# Side-chain choices in a minibinder for an HTH psq-type domain protein

The target is an HTH psq-type domain-containing protein from a termite gut metagenome.

Target sequence: MIKKRYIEIELIKKKELAEEFKISVRAVYDALNYKTQSGTAKAIRAAALQRGGRVYVPEDFGKTFERAVQRD

Starting binder: SELAAIRLRVNDETESLAEFVLANPVKYSPSIRRAFRRFQSIVRQFYPADDPAEVRRLGGRAIRASRRVRRKVRAKLAQ

Predicted structure:
């Protein structure tokens, strides 16, 4: 559940993924921004990466982990 | 392609590791925290890499670093 990581791809490829998976472009956007964690969302992310998508990992990526390990 | 497959595998491992950590919300030792920070440092170098040798090298390092985090967490849970 890391909300700041996202997958960057061209808009035309986002539309292709929406068509392929029979879902809205908004649902593709949500999957690519790691807002959803379903099996379908993971499949969309995998397909995007196979089509040349690249993951952007922001500087505060580790802060999410630090918060998780402190919740005890 | 080979590079795309490596990138996919590292992404799958990153997602899986995050889920593993969240599913095991225990107080982590400094050793476990350092292992996770090392993993994150490798991943940060991995994603912008375009040179095939670097992608292969950093990809392998990322997978091994993830395995180390899991091993340390499992050992902690067994105590």
């Amino acid at each position: 559940m890391i909300k700041k990581r996202y997958i960057e791809i061209e808009l035309i490829k986002k539309k292709e993924l929406a068509e392929e998976f029979k879902i809205s472009v908004r649902a593709v956007y949500d999957a690519l921004n790691y807002k959803t964690q379903s099996g379908t969302a993971k499949a969309i992310r995998a397909a995007a990466l196979q089509r040349g998508g690249r993951v952007y990992v922001p500087e505060d990526f580790g802060k999410t982990f630090e918060r998780a390990v402190q919740r005890d | 392609s080979e590079l795309a497959a490596i990138r996919l595998r590292v992404n799958d491992e990153t997602e899986s590791l995050a889920e593993f950590v969240l599913a095991n919300p225990v107080k982590y030792s400094p050793s476990i925290r350092r292992a996770f920070r090392r993993f994150q440092s490798i991943v940060r170098q991995f994603y912008p890499a375009d040179d095939p040798a670097e992608v292969r090298r950093l990809g392998g390092r990322a997978i091994r670093a993830s395995r180390r985090v899991r091993r340390k967490v499992r050992a902690k849970l067994a105590q």

All structures and binding effects described here come from computation, and it would take experiments to confirm them.

## The binder's helices and the loop between them

What does proline in place of Lys27, in a binder loop, do? Predicted affinity is about the same. Neither version has a reliable modelled position on the target, so there are no contacts to compare.

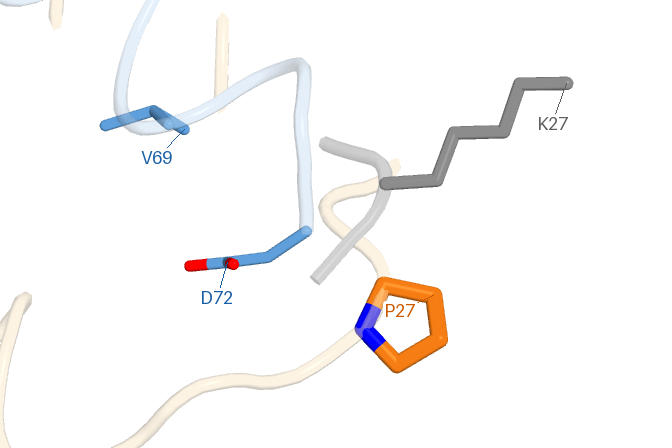
Proline in place of Lys27 near target Val69 and Asp72, with the old side chain gray, the new one orange and target residues blue. Dashes in these pictures mark polar contacts in a single prediction; a bond that most other predictions lack is treated as absent in the text.

How about tyrosine in place of Glu15, on the binder's first helix? This design scores below the start. Its placement is also uncertain, leaving the loss without a structural explanation.

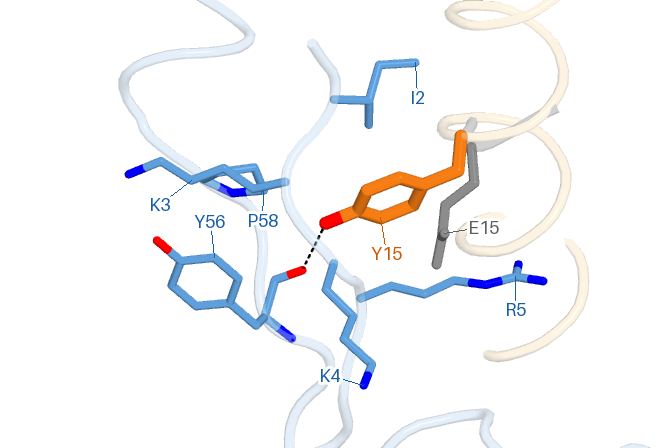
Tyrosine in place of Glu15, with the old binder laid onto the new pose near target Ile2, Arg5 and Tyr56.

Does glutamate in place of Phe36, on the second helix, make a difference? Predicted affinity hardly moves. With the binder still lacking a well-defined position, this says little about what the site prefers.

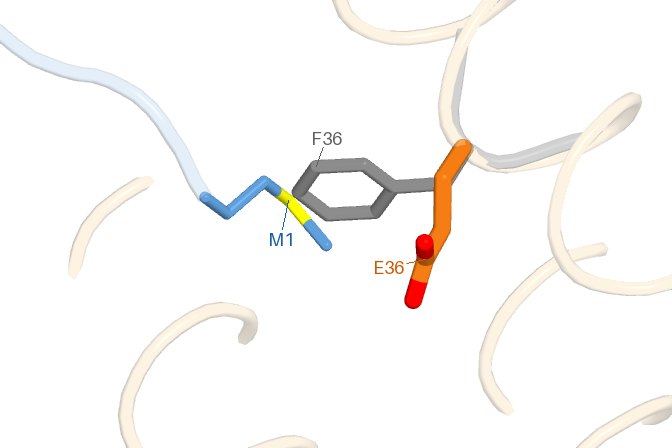
Glutamate in place of Phe36, with the old binder laid onto the new pose near target Met1.

What follows from valine in place of Leu8, on the first helix? Predicted affinity increases greatly, and this design becomes the running best. The binder now takes a definite position, with Val8 against Ala46, Leu49 and Gln50 on a target helix. Valine is hydrophobic like leucine but shorter, which may let the helices sit closer together.

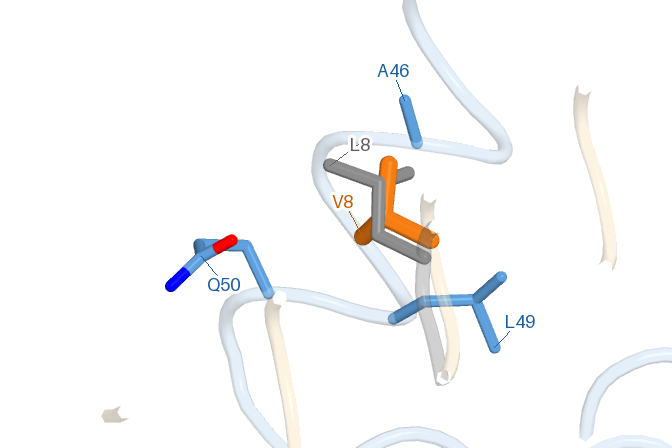
Valine in place of Leu8, beside target Ala46, Leu49 and Gln50.

## The binder's loops

With Val8 carried forward, does asparagine in place of Lys27 matter? The design scores level with the running best. Lys27 has no consistent partner, and asparagine only grazes target Arg71 and Asp72. The backbone of binder Pro48 also gains a hydrogen bond to target Arg54, without evident benefit.

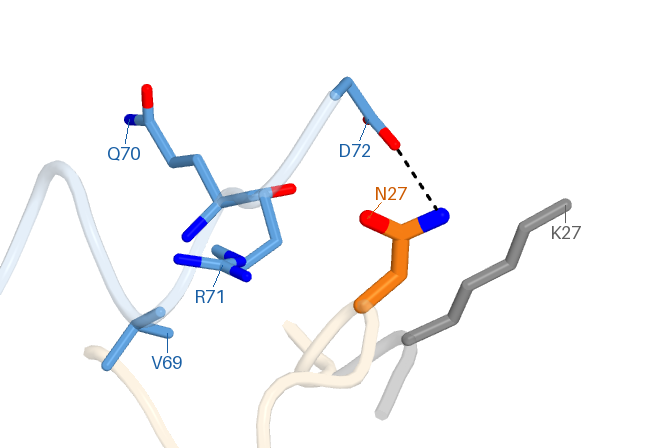
Asparagine in place of Lys27, near target Val69, Gln70, Arg71 and Asp72.

What about tyrosine in place of Ala49, in the loop after the second helix? It is predicted to impair binding. The backbone of Ala49 hydrogen-bonds to target Arg54, whereas tyrosine merely brushes that residue, perhaps because its bulk shifts the loop. New packing between binder Gln40 and target Phe61 does not make up the difference.

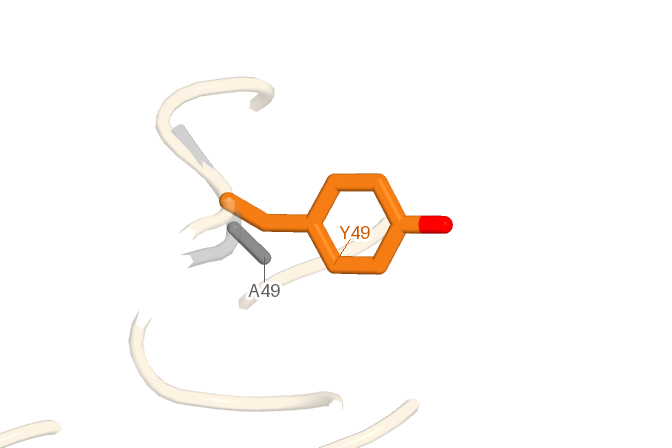
Tyrosine in place of Ala49, with no target residue close enough to be drawn.

How does proline in place of Lys27 fare now that Val8 is present? Predicted affinity is essentially unchanged. Neither residue keeps a lasting contact with the target, which may be why even a rigid proline is tolerated.

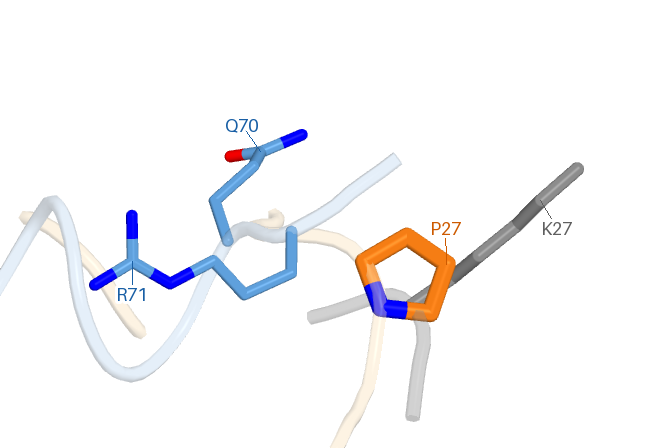
Proline in place of Lys27, near target Gln70 and Arg71.

## Along the second helix

What happens with leucine in place of the binder's Val43? There is a large predicted gain, making this the running best. Valine has no regular target contact, while the longer leucine just reaches target Phe61. Elsewhere, the backbone of binder Pro48 gains a hydrogen bond to target Arg54, and binder Arg37 stops packing against target Glu66. These changes do not readily explain so large a gain, especially as the same Pro48 bond appears with Asn27 to no effect.

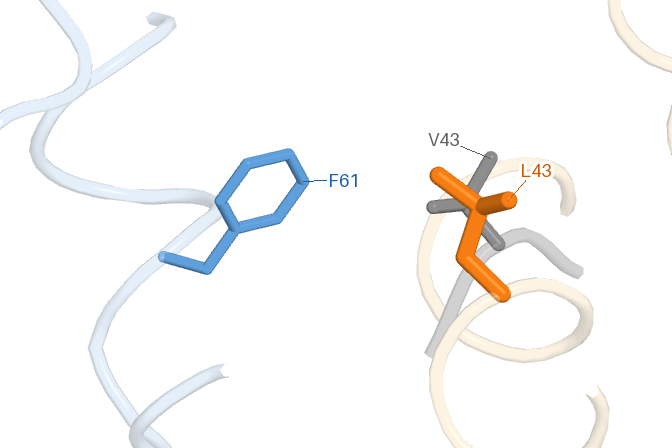
Leucine in place of Val43, beside target Phe61.

Keeping Leu43, what does arginine in place of Gln40 bring? Predicted affinity stays about where it is. Glutamine rests against target Phe61 and Gly62, while arginine finds no stable partner. The glutamine's packing therefore seems to contribute little.

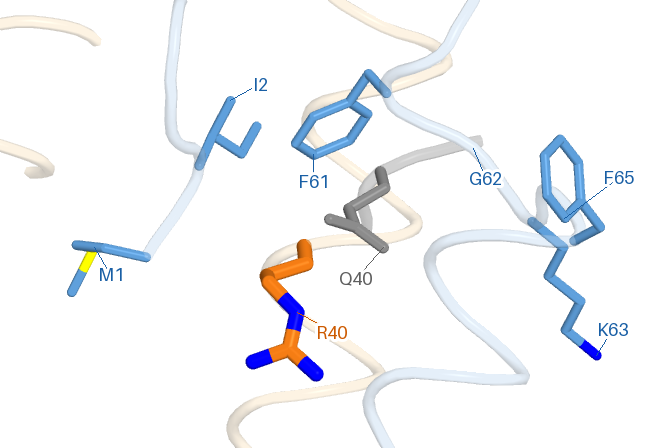
Arginine in place of Gln40, with target residues including Phe61, Gly62 and Phe65.

And leucine in place of Phe36, one turn earlier? Predicted affinity decreases. The binder's phenylalanine lies against target Phe65, but leucine contacts target Val69 instead. Both side chains are hydrophobic, so the loss suggests that reaching Phe65 matters in this binding position.

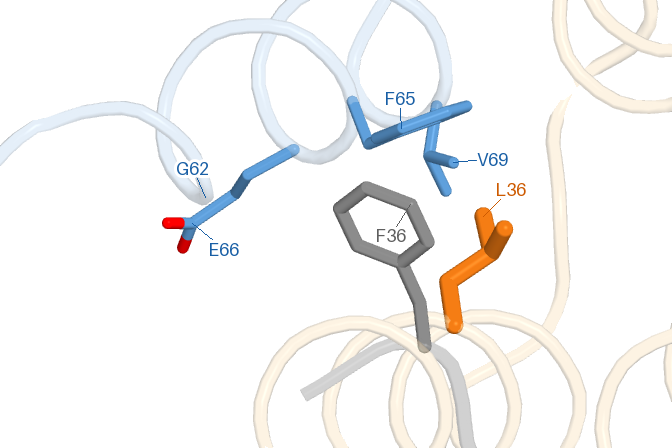
Leucine in place of Phe36, near target Gly62, Phe65, Glu66 and Val69.

## Around the target's arginines

What does tyrosine in place of Glu15 do in a binder carrying Val8 and Leu43? It scores far below the running best. Glu15 packs against target Tyr34 and forms a salt bridge with target Arg45. A bulky, neutral tyrosine cannot supply that charge pairing, which may be why the binder can no longer be placed reliably.

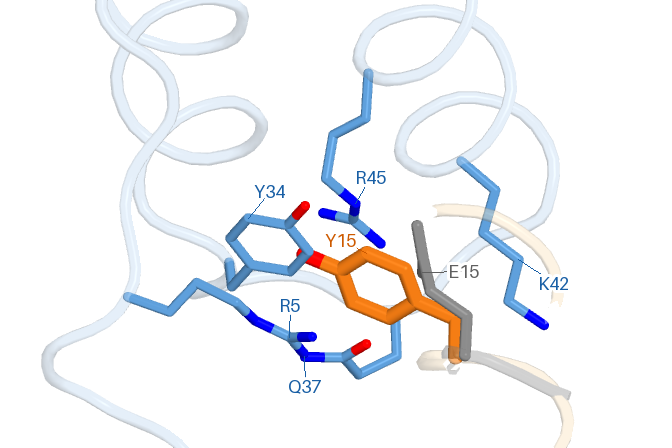
Tyrosine in place of Glu15, laid onto the earlier design's pose near target Tyr34, Lys42 and Arg45.

Does serine in place of the binder's loop residue Asp50 change anything? Predicted affinity is lower. Aspartate's salt bridge with target Arg54 gives way to a hydrogen bond from serine. The partner is the same, so the missing negative charge is the likely cause.

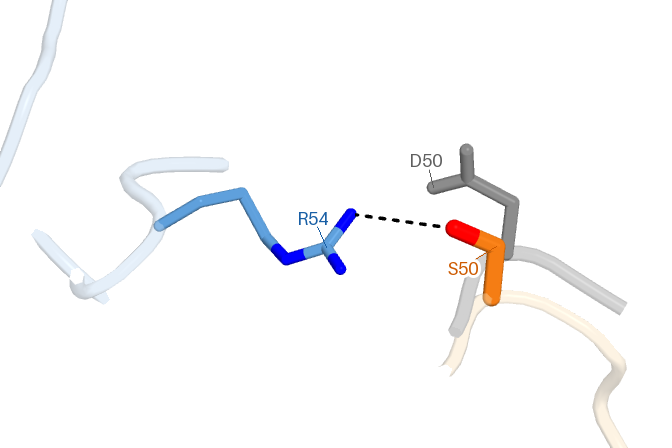
Serine in place of Asp50, beside target Arg54.

What comes of lysine in place of Glu15 together with lysine in place of Arg33, on the second helix? The pair brings a large predicted loss. In the running best, Glu15 engages target Tyr34 and Arg45 while Arg33 only skims target Gln70; the new design has no dependable position at all. A positive lysine facing Arg45 is a plausible cause, though the two replacements cannot be separated here.

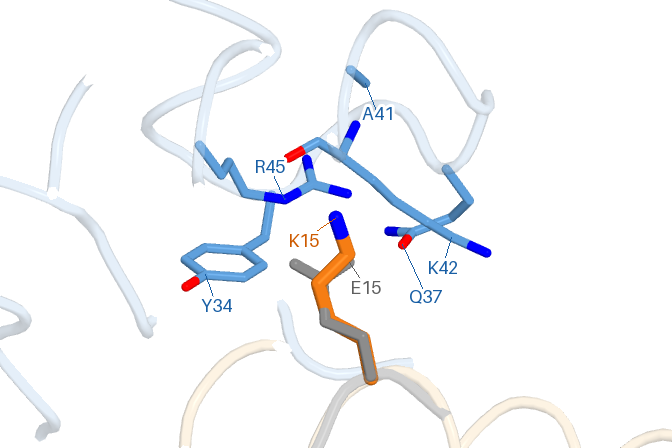
Lysine in place of Glu15, laid onto the earlier design's pose near target Tyr34, Lys42 and Arg45.

How does aspartate in place of Glu15 compare? Predicted affinity decreases sharply. Aspartate keeps the salt bridge to target Arg45 and adds one to target Arg5, which also picks up contacts from binder Asn11 and Thr14. However, this position no longer packs against target Tyr34. Charge alone seems insufficient: glutamate's extra methylene may provide the reach to meet Tyr34 and Arg45 together.

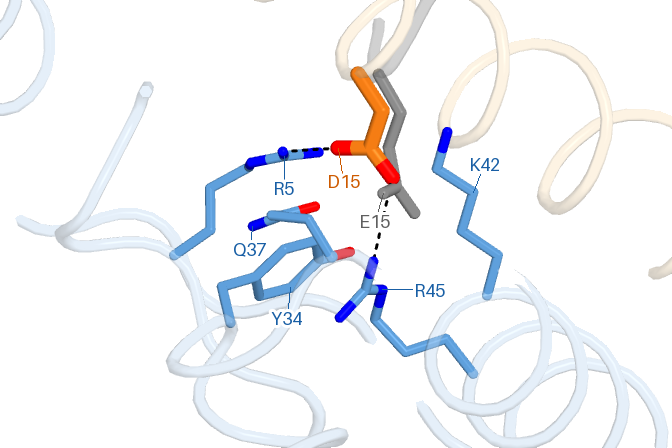
Aspartate in place of Glu15, with target residues including Arg5, Tyr34 and Arg45.

What is the effect of phenylalanine in place of Arg7, on the first helix? Predicted affinity is much lower. Arg7 packs against target Arg54 despite their like charges, as arginines can through their flat ends and long stems. Phenylalanine makes only glancing contact with target Leu49, and the backbone bond from binder Pro48 to Arg54 disappears. Arg7 may help hold Arg54 where the binder's loop can reach it.

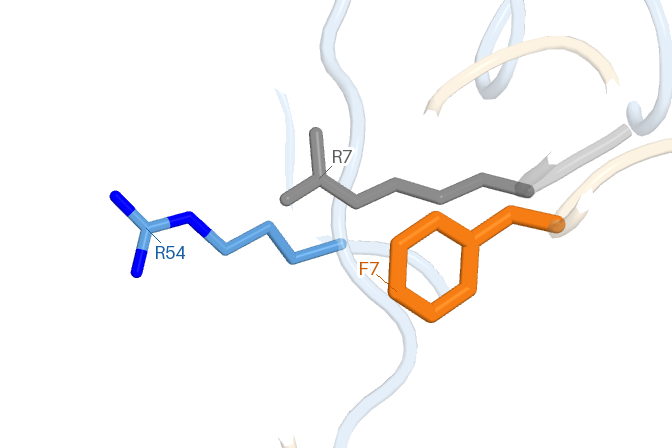
Phenylalanine in place of Arg7, beside target Arg54.

## Facing the two ends of the target chain

What happens with glutamate in place of Ala18, on the first helix, plus lysine in place of Gln40, on the second? Together they are predicted to improve binding, and both enter the running best. Ala18 has no persistent target contact, whereas Glu18 packs against target Met1, hydrogen-bonds to the backbone of target Ile2 and forms a salt bridge with target Arg5. Lys40 keeps glutamine's packing against target Phe61 and Gly62, extends it to Phe65 and hydrogen-bonds to the Phe61 backbone. Each combines a stem that can pack with a charged tip that finds a partner, so either or both could account for the gain.

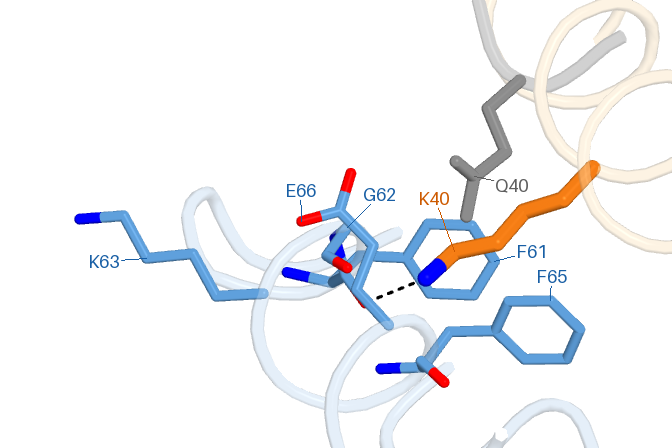
Lysine in place of Gln40, with target residues including Phe61, Gly62 and Phe65.

How about glutamine in place of Arg7 along with tryptophan in place of Arg33? This design scores far below the running best. Arg7's packing against target Arg54 dwindles to light contacts from glutamine with target Leu49 and Arg54. Arg33, which now lies against target Val69 and Gln70, gives way to a tryptophan resting on target Glu66. The loss fits the earlier result at position 7, but tryptophan may share the responsibility.

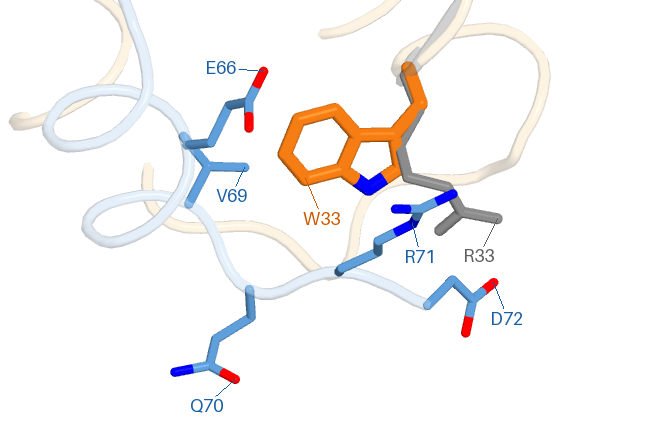
Tryptophan in place of Arg33, with the old binder laid onto the new pose near target Glu66, Val69 and Gln70.

What does methionine in place of the binder's Phe36 do? Predicted affinity holds roughly steady, and the running best keeps phenylalanine. Methionine preserves the packing against target Phe65 and also meets target Val69. Its long, flexible side chain seems able to maintain the contact that leucine gives up.

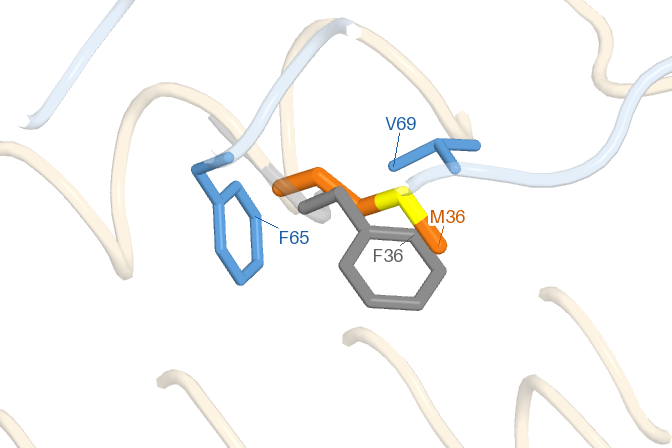
Methionine in place of Phe36, beside target Phe65 and Val69.

## The interface as a whole

The best design overall carries Val8, Glu18, Lys40 and Leu43. Its predicted affinity is far higher than that of the start, and its interface is modelled with confidence.

Final binder: SELAAIRVRVNDETESLEEFVLANPVKYSPSIRRAFRRFKSILRQFYPADDPAEVRRLGGRAIRASRRVRRKVRAKLAQ

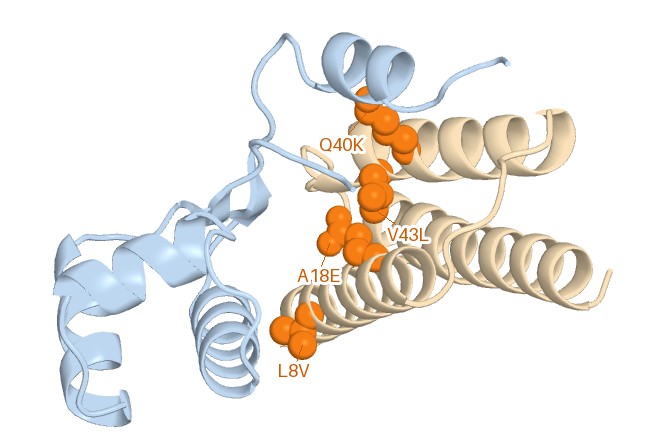
The final complex, with the target pale blue, the binder pale orange and side chains that differ from the start as orange spheres.

On the binder's first helix, the predictions favor a compact hydrophobic valine at position 8, against target Ala46, Leu49 and Gln50. At position 15 they favor glutamate, with both the length and the charge to meet target Tyr34 and Arg45. Nearby, binder Asn11 hydrogen-bonds to that tyrosine, and binder Glu19 pairs with target Lys42.

Around target Arg54, the preferred binder residues are arginine at 7, a small alanine at 49 and a negatively charged aspartate at 50. On the second helix, the predictions favor leucine over valine at 43, and a hydrophobic side chain at 36 that reaches target Phe65, either phenylalanine or methionine. Binder Glu18 and Lys40 are favored as a pair, while position 27 tolerates each residue tried.

The replacements to avoid, by these predictions, are those that shorten the binder's Glu15 or remove its negative charge, trade Asp50 for neutral serine, put an aromatic ring at 7 or 49, or use leucine at 8 or 36.